Nanobody substitutions against 2-isopropylmalate synthase

The target is 2-isopropylmalate synthase from Enterobacteriaceae: MARIKTAPRQLLDYRTESQADGSLQLWARIQTQDGVITLQGKGNGLLSAAADAIKSRFALTLSIEDYHEHTLGRHSESRSAAYIRCIFRQGASHWGTGIDNDVSRASLQALLNALPVG

Starting nanobody (numbered sequentially, not by an antibody scheme): QVQLVESGGGLVQAGDSLRLSCAASGRTNSNHAVGWFRQALGKEREFVAVILSIIDKPYYTDSVKGRFTISRDNAKNTVYLQMNSLKPEDTAVYYCARSEGASRRKAYNADFYAYWGQGTQVTVSS

Here is the predicted structure of the unmutated complex.
């Protein structure tokens, strides 16, 4: 049977607000197998705010250790790939990849894809 | 266009501390790296530290780990390099640099950065 499945958590949309102290507040809607959930978090960057939201919503120990991105294609193509490595409790390490026309969406999806399945 | 202005350099004694500032103006985005590089007389420019804005995570060259701390103040659009326990070998012109994207793998390479400040001299006497 196929070991590769549709990502269990798909980013639908998100928004941010800048706070007076320079931090970002994040809201994101995520499609899961059990329906749509909303994540909320705060941080000094988009992915640090998303990690905060994930830690709160899923009670995870999570730290982002690596981030990479690059453009796919040439000329007027706008697709981006983002790659994120996260470290979890007990030092377990996982990479996630996201692809989207918007690098922020690619990055958020990469973070979701780095999370443990289940 | 992004413009970067460093400040905070000076002449200090070994063991002293200094804090460098890098104030950015002009168009800014949320997905970039801000790095510090240094160039000692007669030497090539070398990587010191970087912070990746999107994950708010710093990285350092080995020789400064535990002594230098990079941080940022988003409200002031400013990045800092706190330099503690300074040594004569830290003497250099320090440059702030900013990229248009973010990557830990590329952040140590000066060619990754699109915008550069004019530099600030740090001199550490023994």
């Amino acid at each position: 049977m196929a070991r590769i499945k549709t990502a269990p958590r798909q980013l639908l949309d998100y928004r941010t607000e800048s706070q007076a102290d320079g931090s970002l507040q994040l809201w994101a809607r995520i499609q899961t197998q059990d329906g749509v959930i909303t994540l909320q978090g705060k941080g000094n960057g988009l992915l640090s705010a998303a990690a905060d939201a994930i830690k709160s919503r899923f009670a995870l120990t999570l730290s982002i250790e690596d981030y990479h991105e690059h453009t796919l294609g040439r000329h007027s193509e706008s697709r981006s790939a983002a790659y994120i490595r996260c470290i979890f409790r007990q030092g377990a390490s996982h990479w996630g990849t996201g692809i989207d026309n918007d690098v922020s969406r690619a990055s958020l999806q990469a973070l979701l894809n780095a999370l443990p399945v289940g | 266009q992004v413009q970067l202005v460093e400040s905070g350099g000076g002449l200090v004694q070994a063991g002293d501390s200094l804090r460098l500032s890098c104030a950015a103006s002009g168009r800014t985005n949320s997905n970039h790296a801000v790095g510090w590089f240094r160039q000692a007389l007669g030497k090539e420019r070398e990587f010191v530290a970087v912070i990746l804005s999107i994950i708010d995570k710093p990285y350092y060259t080995d020789s400064v780990k535990g002594r230098f701390t990079i941080s940022r103040d988003n409200a002031k659009n400013t990045v800092y390099l706190q330099m503690n326990s300074l040594k004569p070998e830290d003497t250099a012109v320090y440059y702030c640099a900013r990229s248009e994207g973010a990557s830990r793998r590329k952040a140590y390479n000066a060619d990754f950065y699109a915008y550069w400040g004019q530099g600030t001299q740090v001199t550490v006497s023994s």

All structures and binding effects here are computed predictions, not measurements.

1. Ile54Thr/Lys57Gly alters CDR2 of the starting design, our first reference. Ile54 rests against target Leu46, Leu47 and Tyr67 and makes backbone hydrogen bonds to helix residues Leu46 through Ser48, while Lys57 salt-bridges target Glu65. This variant is predicted to bind much less strongly. The binder shifts, Thr54 keeps only the Leu46 bond, and the salt bridge disappears. Either loss could be responsible.

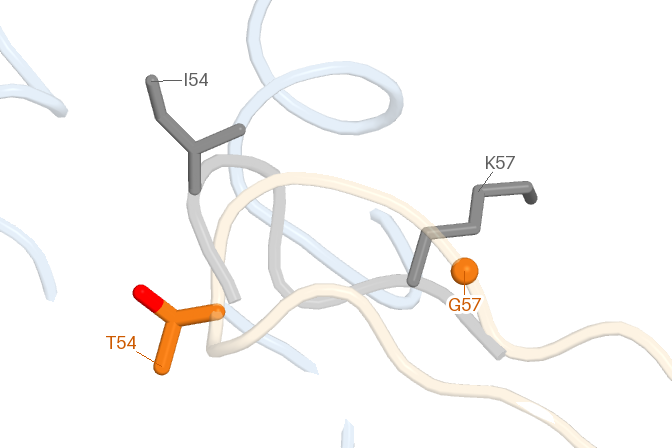
Ile54Thr/Lys57Gly with the reference overlaid on the variant's pose; old side chains are gray, new ones orange, and target residues, where drawn, blue. Each close-up shows one of several predicted models, with close polar atoms joined by dashes; some don't hold up in repeat predictions, and the text doesn't count them.

2. Leu52Thr/Ser53Glu replaces CDR2 residues that only graze the target, Leu52 at Tyr67 and Ser53 at Asn44 and Gly45. The variant is predicted to be a far weaker binder than the reference. It docks differently, with Thr52 bonding to target Asn44 and Glu53 to Leu46 and Ser48. These contacts apparently cannot compensate for losing the original arrangement.

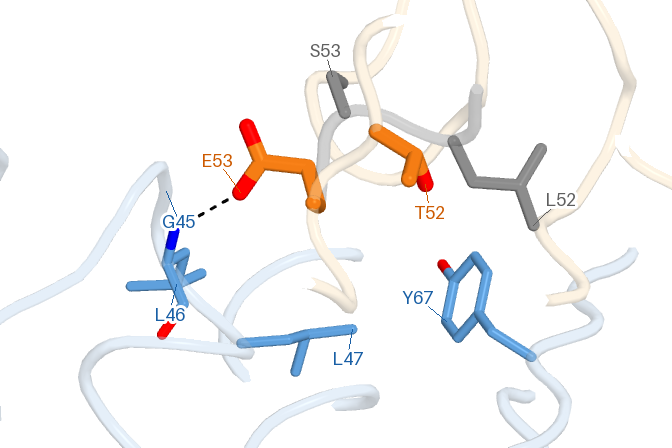
Leu52Thr/Ser53Glu with target Gly45, Leu46, Leu47 and Tyr67.

3. Gly101Arg adds a side chain where CDR3 brushes target Glu69. Versus the reference, this is expected to be about as good a binder, and it is not kept. Arg101 forms a salt bridge with Glu69, perhaps offset by the cost of desolvating and ordering a long, charged side chain.

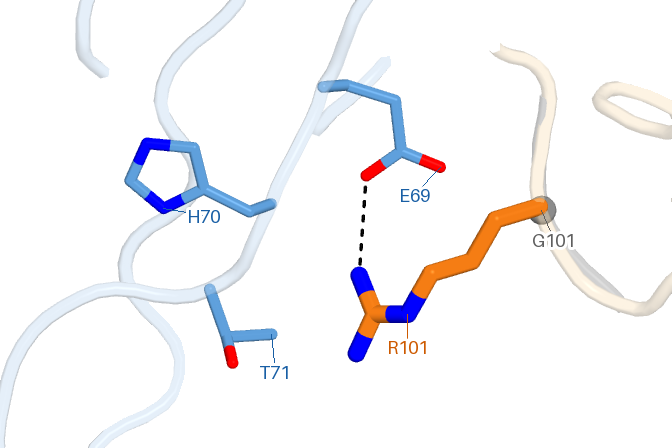
Gly101Arg with target Glu69, His70 and Thr71.

4. Ser53Asp puts a charge where serine lightly touches target Asn44 and Gly45. Predicted affinity is about the same, so the reference stands. Aspartate makes equally little contact, suggesting that neither side chain contributes much.

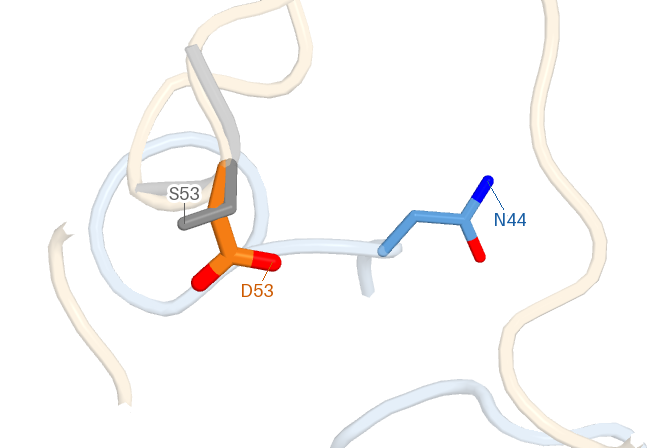
Ser53Asp beside target Asn44.

5. Ile54Thr/Arg104Leu changes the helix-contacting isoleucine and a CDR3 arginine that salt-bridges target Asp66 and bonds to the backbones of Glu65 and Tyr67. This pair tends to worsen predicted binding. Leu104 keeps the Tyr67 backbone bond but cannot pair with Asp66's charge, while Thr54 stops packing against target Leu46 and Tyr67. Both changes may contribute.

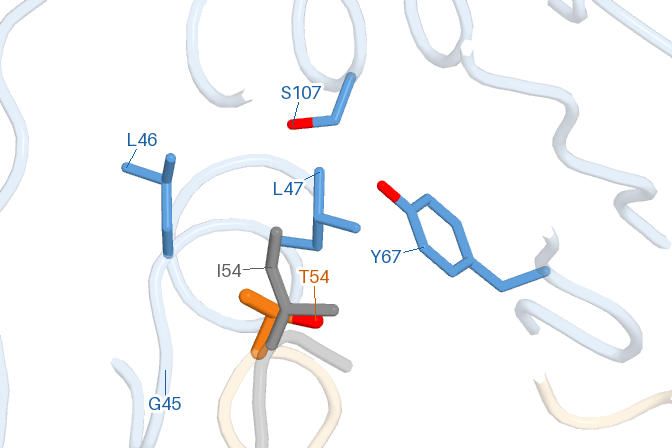
Ile54Thr with target Gly45, Leu46, Leu47 and Tyr67.

6. Ser53Gly/Arg104Lys removes the small side chain near target Asn44 and Gly45 and shortens the one paired with Asp66. With these substitutions, the modelled complex seems more tightly bound, and this becomes the reference. Lys104 retains the Asp66 packing and Tyr67 backbone bond. Binder Ser30 now bonds to target Asn44's backbone, and binder Asn31 trades target Tyr67 and Glu69 for the backbone of Leu46. Glycine may let CDR2 settle better, but neither substitution is tested alone.

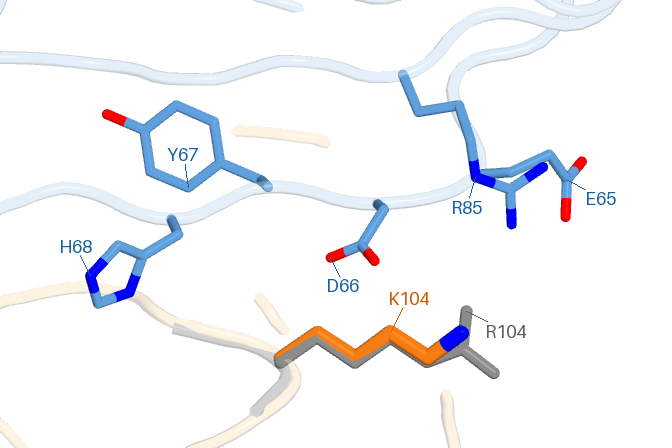
Arg104Lys with target Glu65 through His68 and Arg85.

7. Ser30Ile replaces the CDR1 serine that bonds to target Asn44's backbone. This variant is predicted to bind more strongly and is carried forward as the reference. Ile30 gives up that bond and only skims target Gly22, Leu24, Asn44 and Gly45. Some hydrophobic cover near Leu24 might help, but the contacts do not clearly explain the gain.

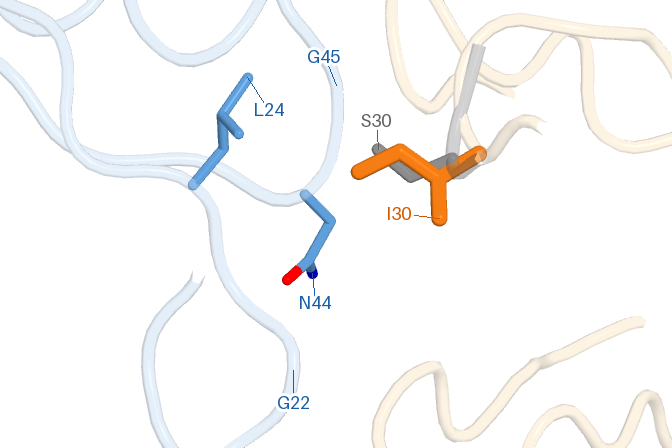
Ser30Ile with target Gly22, Leu24, Asn44 and Gly45.

8. Ile54Trp/Ala102Arg enlarges two residues lying against target Tyr67; Ala102 also bonds through its backbone to target Glu69. The variant is predicted to be a much weaker binder than the reference. Trp54 retains its packing but loses the backbone bonds to target Leu46 and Ser48. Arg102 exchanges alanine's contacts for a hydrogen bond to target Ser104. Crowding at either site is plausible.

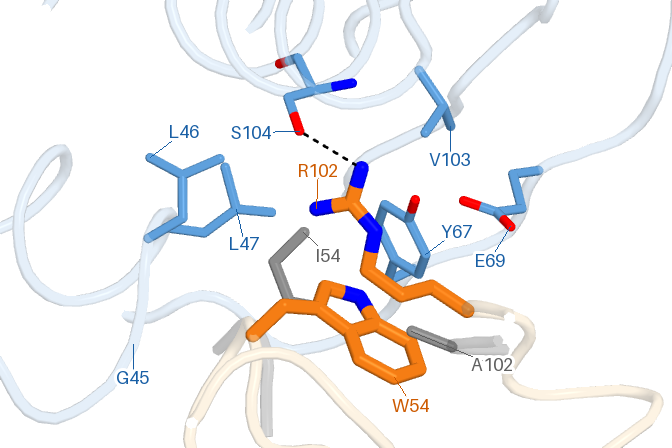
Ile54Trp/Ala102Arg with target Leu46, Leu47, Tyr67, Glu69 and Ser104.

9. Asn31Ser/Asp56Asn alters two hydrogen-bonding residues: Asn31 reaches target Leu46's backbone, and Asp56 reaches target Asn44. Versus the reference, this is expected to be the weaker binder by far. Ser31 keeps its bond, whereas Asn56 merely rests against Asn44, and binder Ile54 and Asn74 also lose bonds. A disrupted network around Asn44 seems likely, though Ser31 could share the blame.

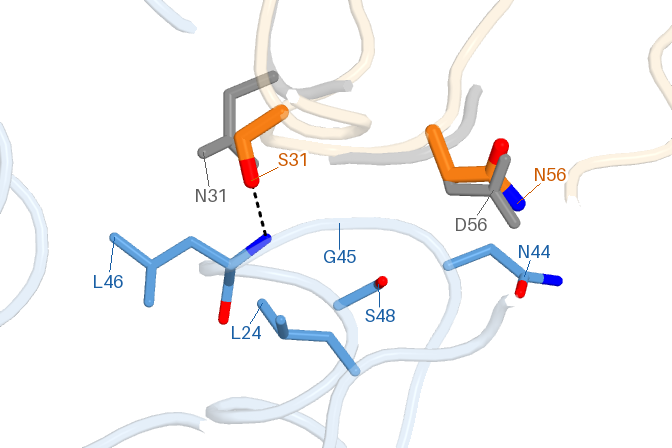
Asn31Ser/Asp56Asn with target Asn44, Gly45, Leu46 and Ser48.

10. Asn31Met/Ile54Trp puts larger, hydrophobic side chains at two positions that bond to target Leu46's backbone. Computed affinity is far lower than the reference's. No reliable binding geometry emerges, so contacts cannot explain the result, although it echoes the earlier Trp54 variant.

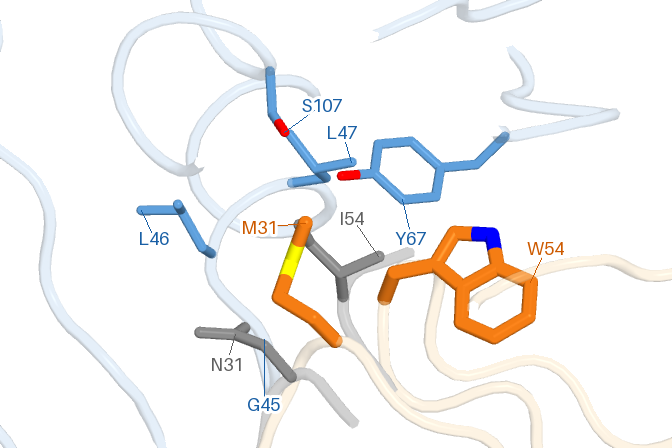
Asn31Met/Ile54Trp with target Gly45, Leu46, Leu47 and Tyr67.

11. Consider Gly101Asn/Ser103Lys, where Gly101 grazes target Glu69 and Ser103 hydrogen-bonds to target His68. The pair tends to worsen predicted binding. Asn101 adds little, Lys103 leaves His68 to lie against Glu69, and binder Ala102 loses its Tyr67 and Glu69 contacts. The long lysine may unsettle this stretch of CDR3.

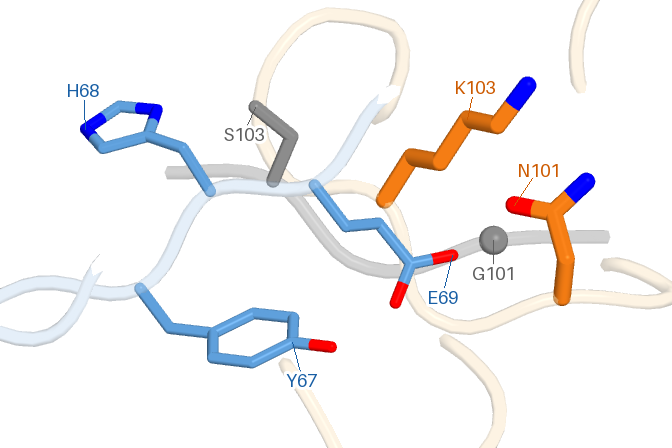
Gly101Asn/Ser103Lys with target Tyr67, His68 and Glu69.

12. Tyr59Ala truncates a CDR2 tyrosine that bonds to target Glu65's backbone. With it, the modelled complex seems much more loosely bound. Ala59 makes no consistent contact, the binder shifts, and Ile54 loses its backbone bonds to the target helix. The tyrosine probably helps position CDR2 as a whole.

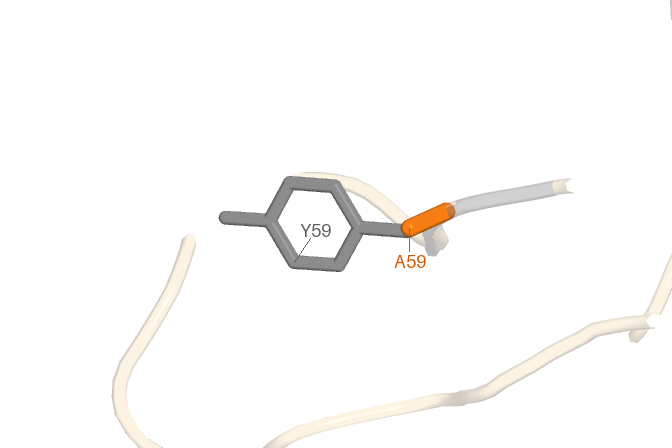
Tyr59Ala with the reference overlaid on the variant's pose.

13. Ser103Leu removes the hydroxyl that bonds to target His68. This variant is predicted to bind less strongly. Leu103 only brushes target Glu69, and its neighbours Ala102 and Lys104 lose their backbone bonds to target Glu69 and Tyr67. A small polar residue here seems to keep CDR3 aligned with the target strand.

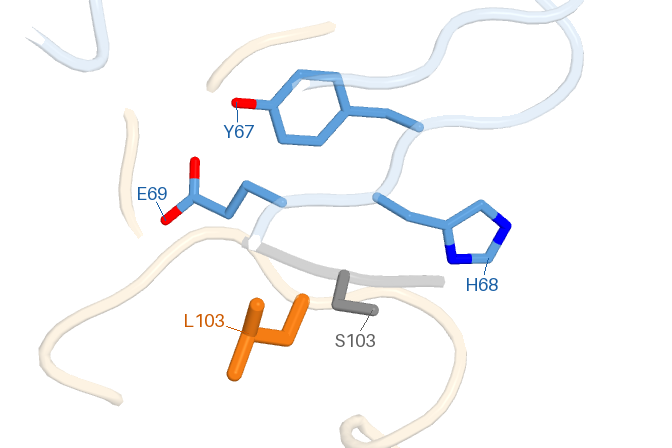
Ser103Leu with target Tyr67, His68 and Glu69.

14. Lys57Tyr/Ala102Tyr replaces the lysine paired with target Glu65 and the alanine tucked against target Tyr67. The variant is expected to be a far weaker binder than the reference. Its placement is too uncertain to read contacts from, so lost charge pairing and excess bulk remain guesses.

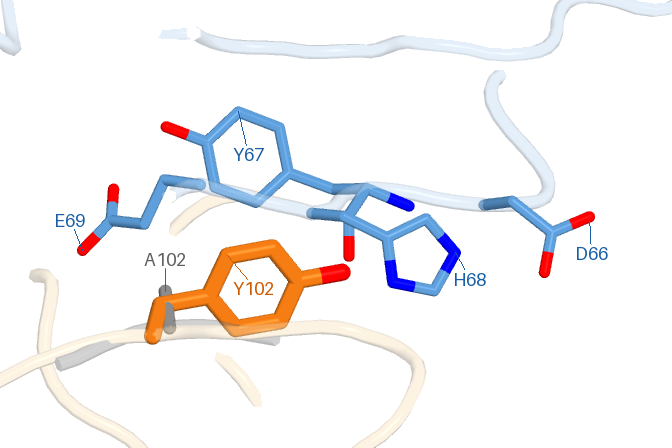
Ala102Tyr overlaid on the reference pose, with target Asp66 through Glu69.

15. Ile54Leu/Lys104Met reshapes the side chain against target Leu47 and Tyr67 and removes a lysine that, in this reference, salt-bridges target Asp66. Predicted affinity is much lower. Both new residues pack against the target, but Leu54 loses the Leu46 and Ser48 backbone bonds, and Met104 loses the salt bridge and the Tyr67 backbone bond. Hydrophobic contact apparently cannot replace these polar interactions.

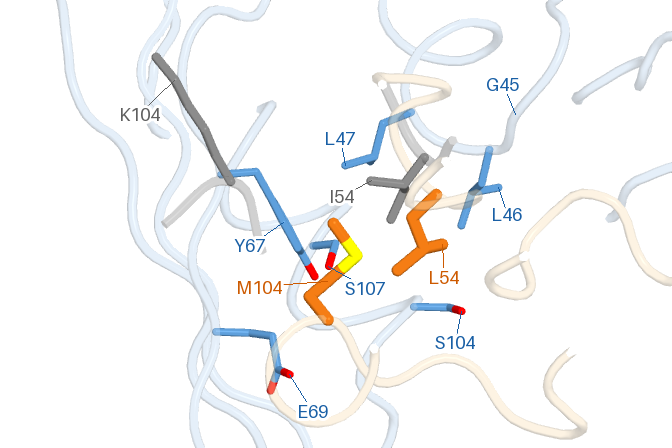
Ile54Leu/Lys104Met with target Leu46, Leu47, Tyr67 and Glu69.

16. Gly101Arg/Lys104Thr changes the glycine near target Glu69 and the lysine paired with target Asp66. Versus the reference, this is predicted to be about as good a binder, and it is not adopted. Arg101 bonds to target Thr71, while Thr104 bonds to Asp66 and the Tyr67 backbone. These may offset losing the salt bridge and binder Tyr59's bond to Glu65.

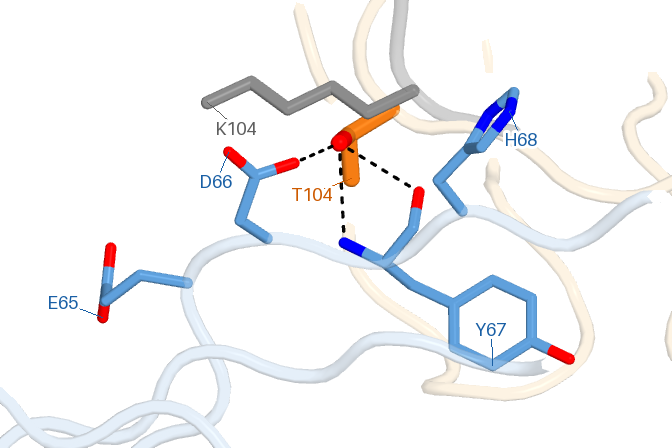
Lys104Thr with target Glu65 through His68.

The best predicted design is variant 7, carrying Ser30Ile/Ser53Gly/Arg104Lys: QVQLVESGGGLVQAGDSLRLSCAASGRTNINHAVGWFRQALGKEREFVAVILGIIDKPYYTDSVKGRFTISRDNAKNTVYLQMNSLKPEDTAVYYCARSEGASKRKAYNADFYAYWGQGTQVTVSS

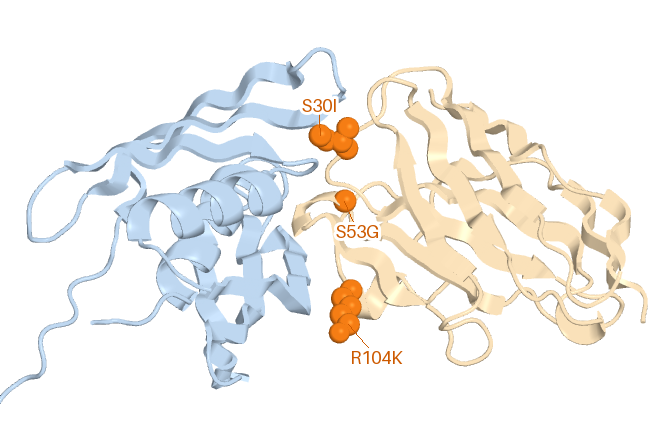
The final complex, with the target pale blue, the binder pale orange and side chains that differ from the start as orange spheres.

The predictions favor a binder that holds both the target's Asn44 to Ser48 segment and its Ile64 to Glu69 strand, largely through backbone hydrogen bonds. In CDR2, that means isoleucines at 54 and 55 against target Leu47 and Tyr67, Asp56 bonding to target Asn44, and Lys57 and Tyr59 engaging target Glu65. In CDR1, isoleucine is favored over serine at 30.

In CDR3, they favor a small residue at 102, serine at 103 for target His68, and a polar partner for target Asp66 at 104: lysine, or threonine alongside Arg101. Adding charge alone at binder 53 or 101 brings no predicted gain. The predictions disfavor truncating Tyr59 or enlarging Ser103. They also disfavor replacing Ile54, Asp56 or Lys57, adding bulk at 102, or making 104 hydrophobic, though that evidence comes only from paired substitutions.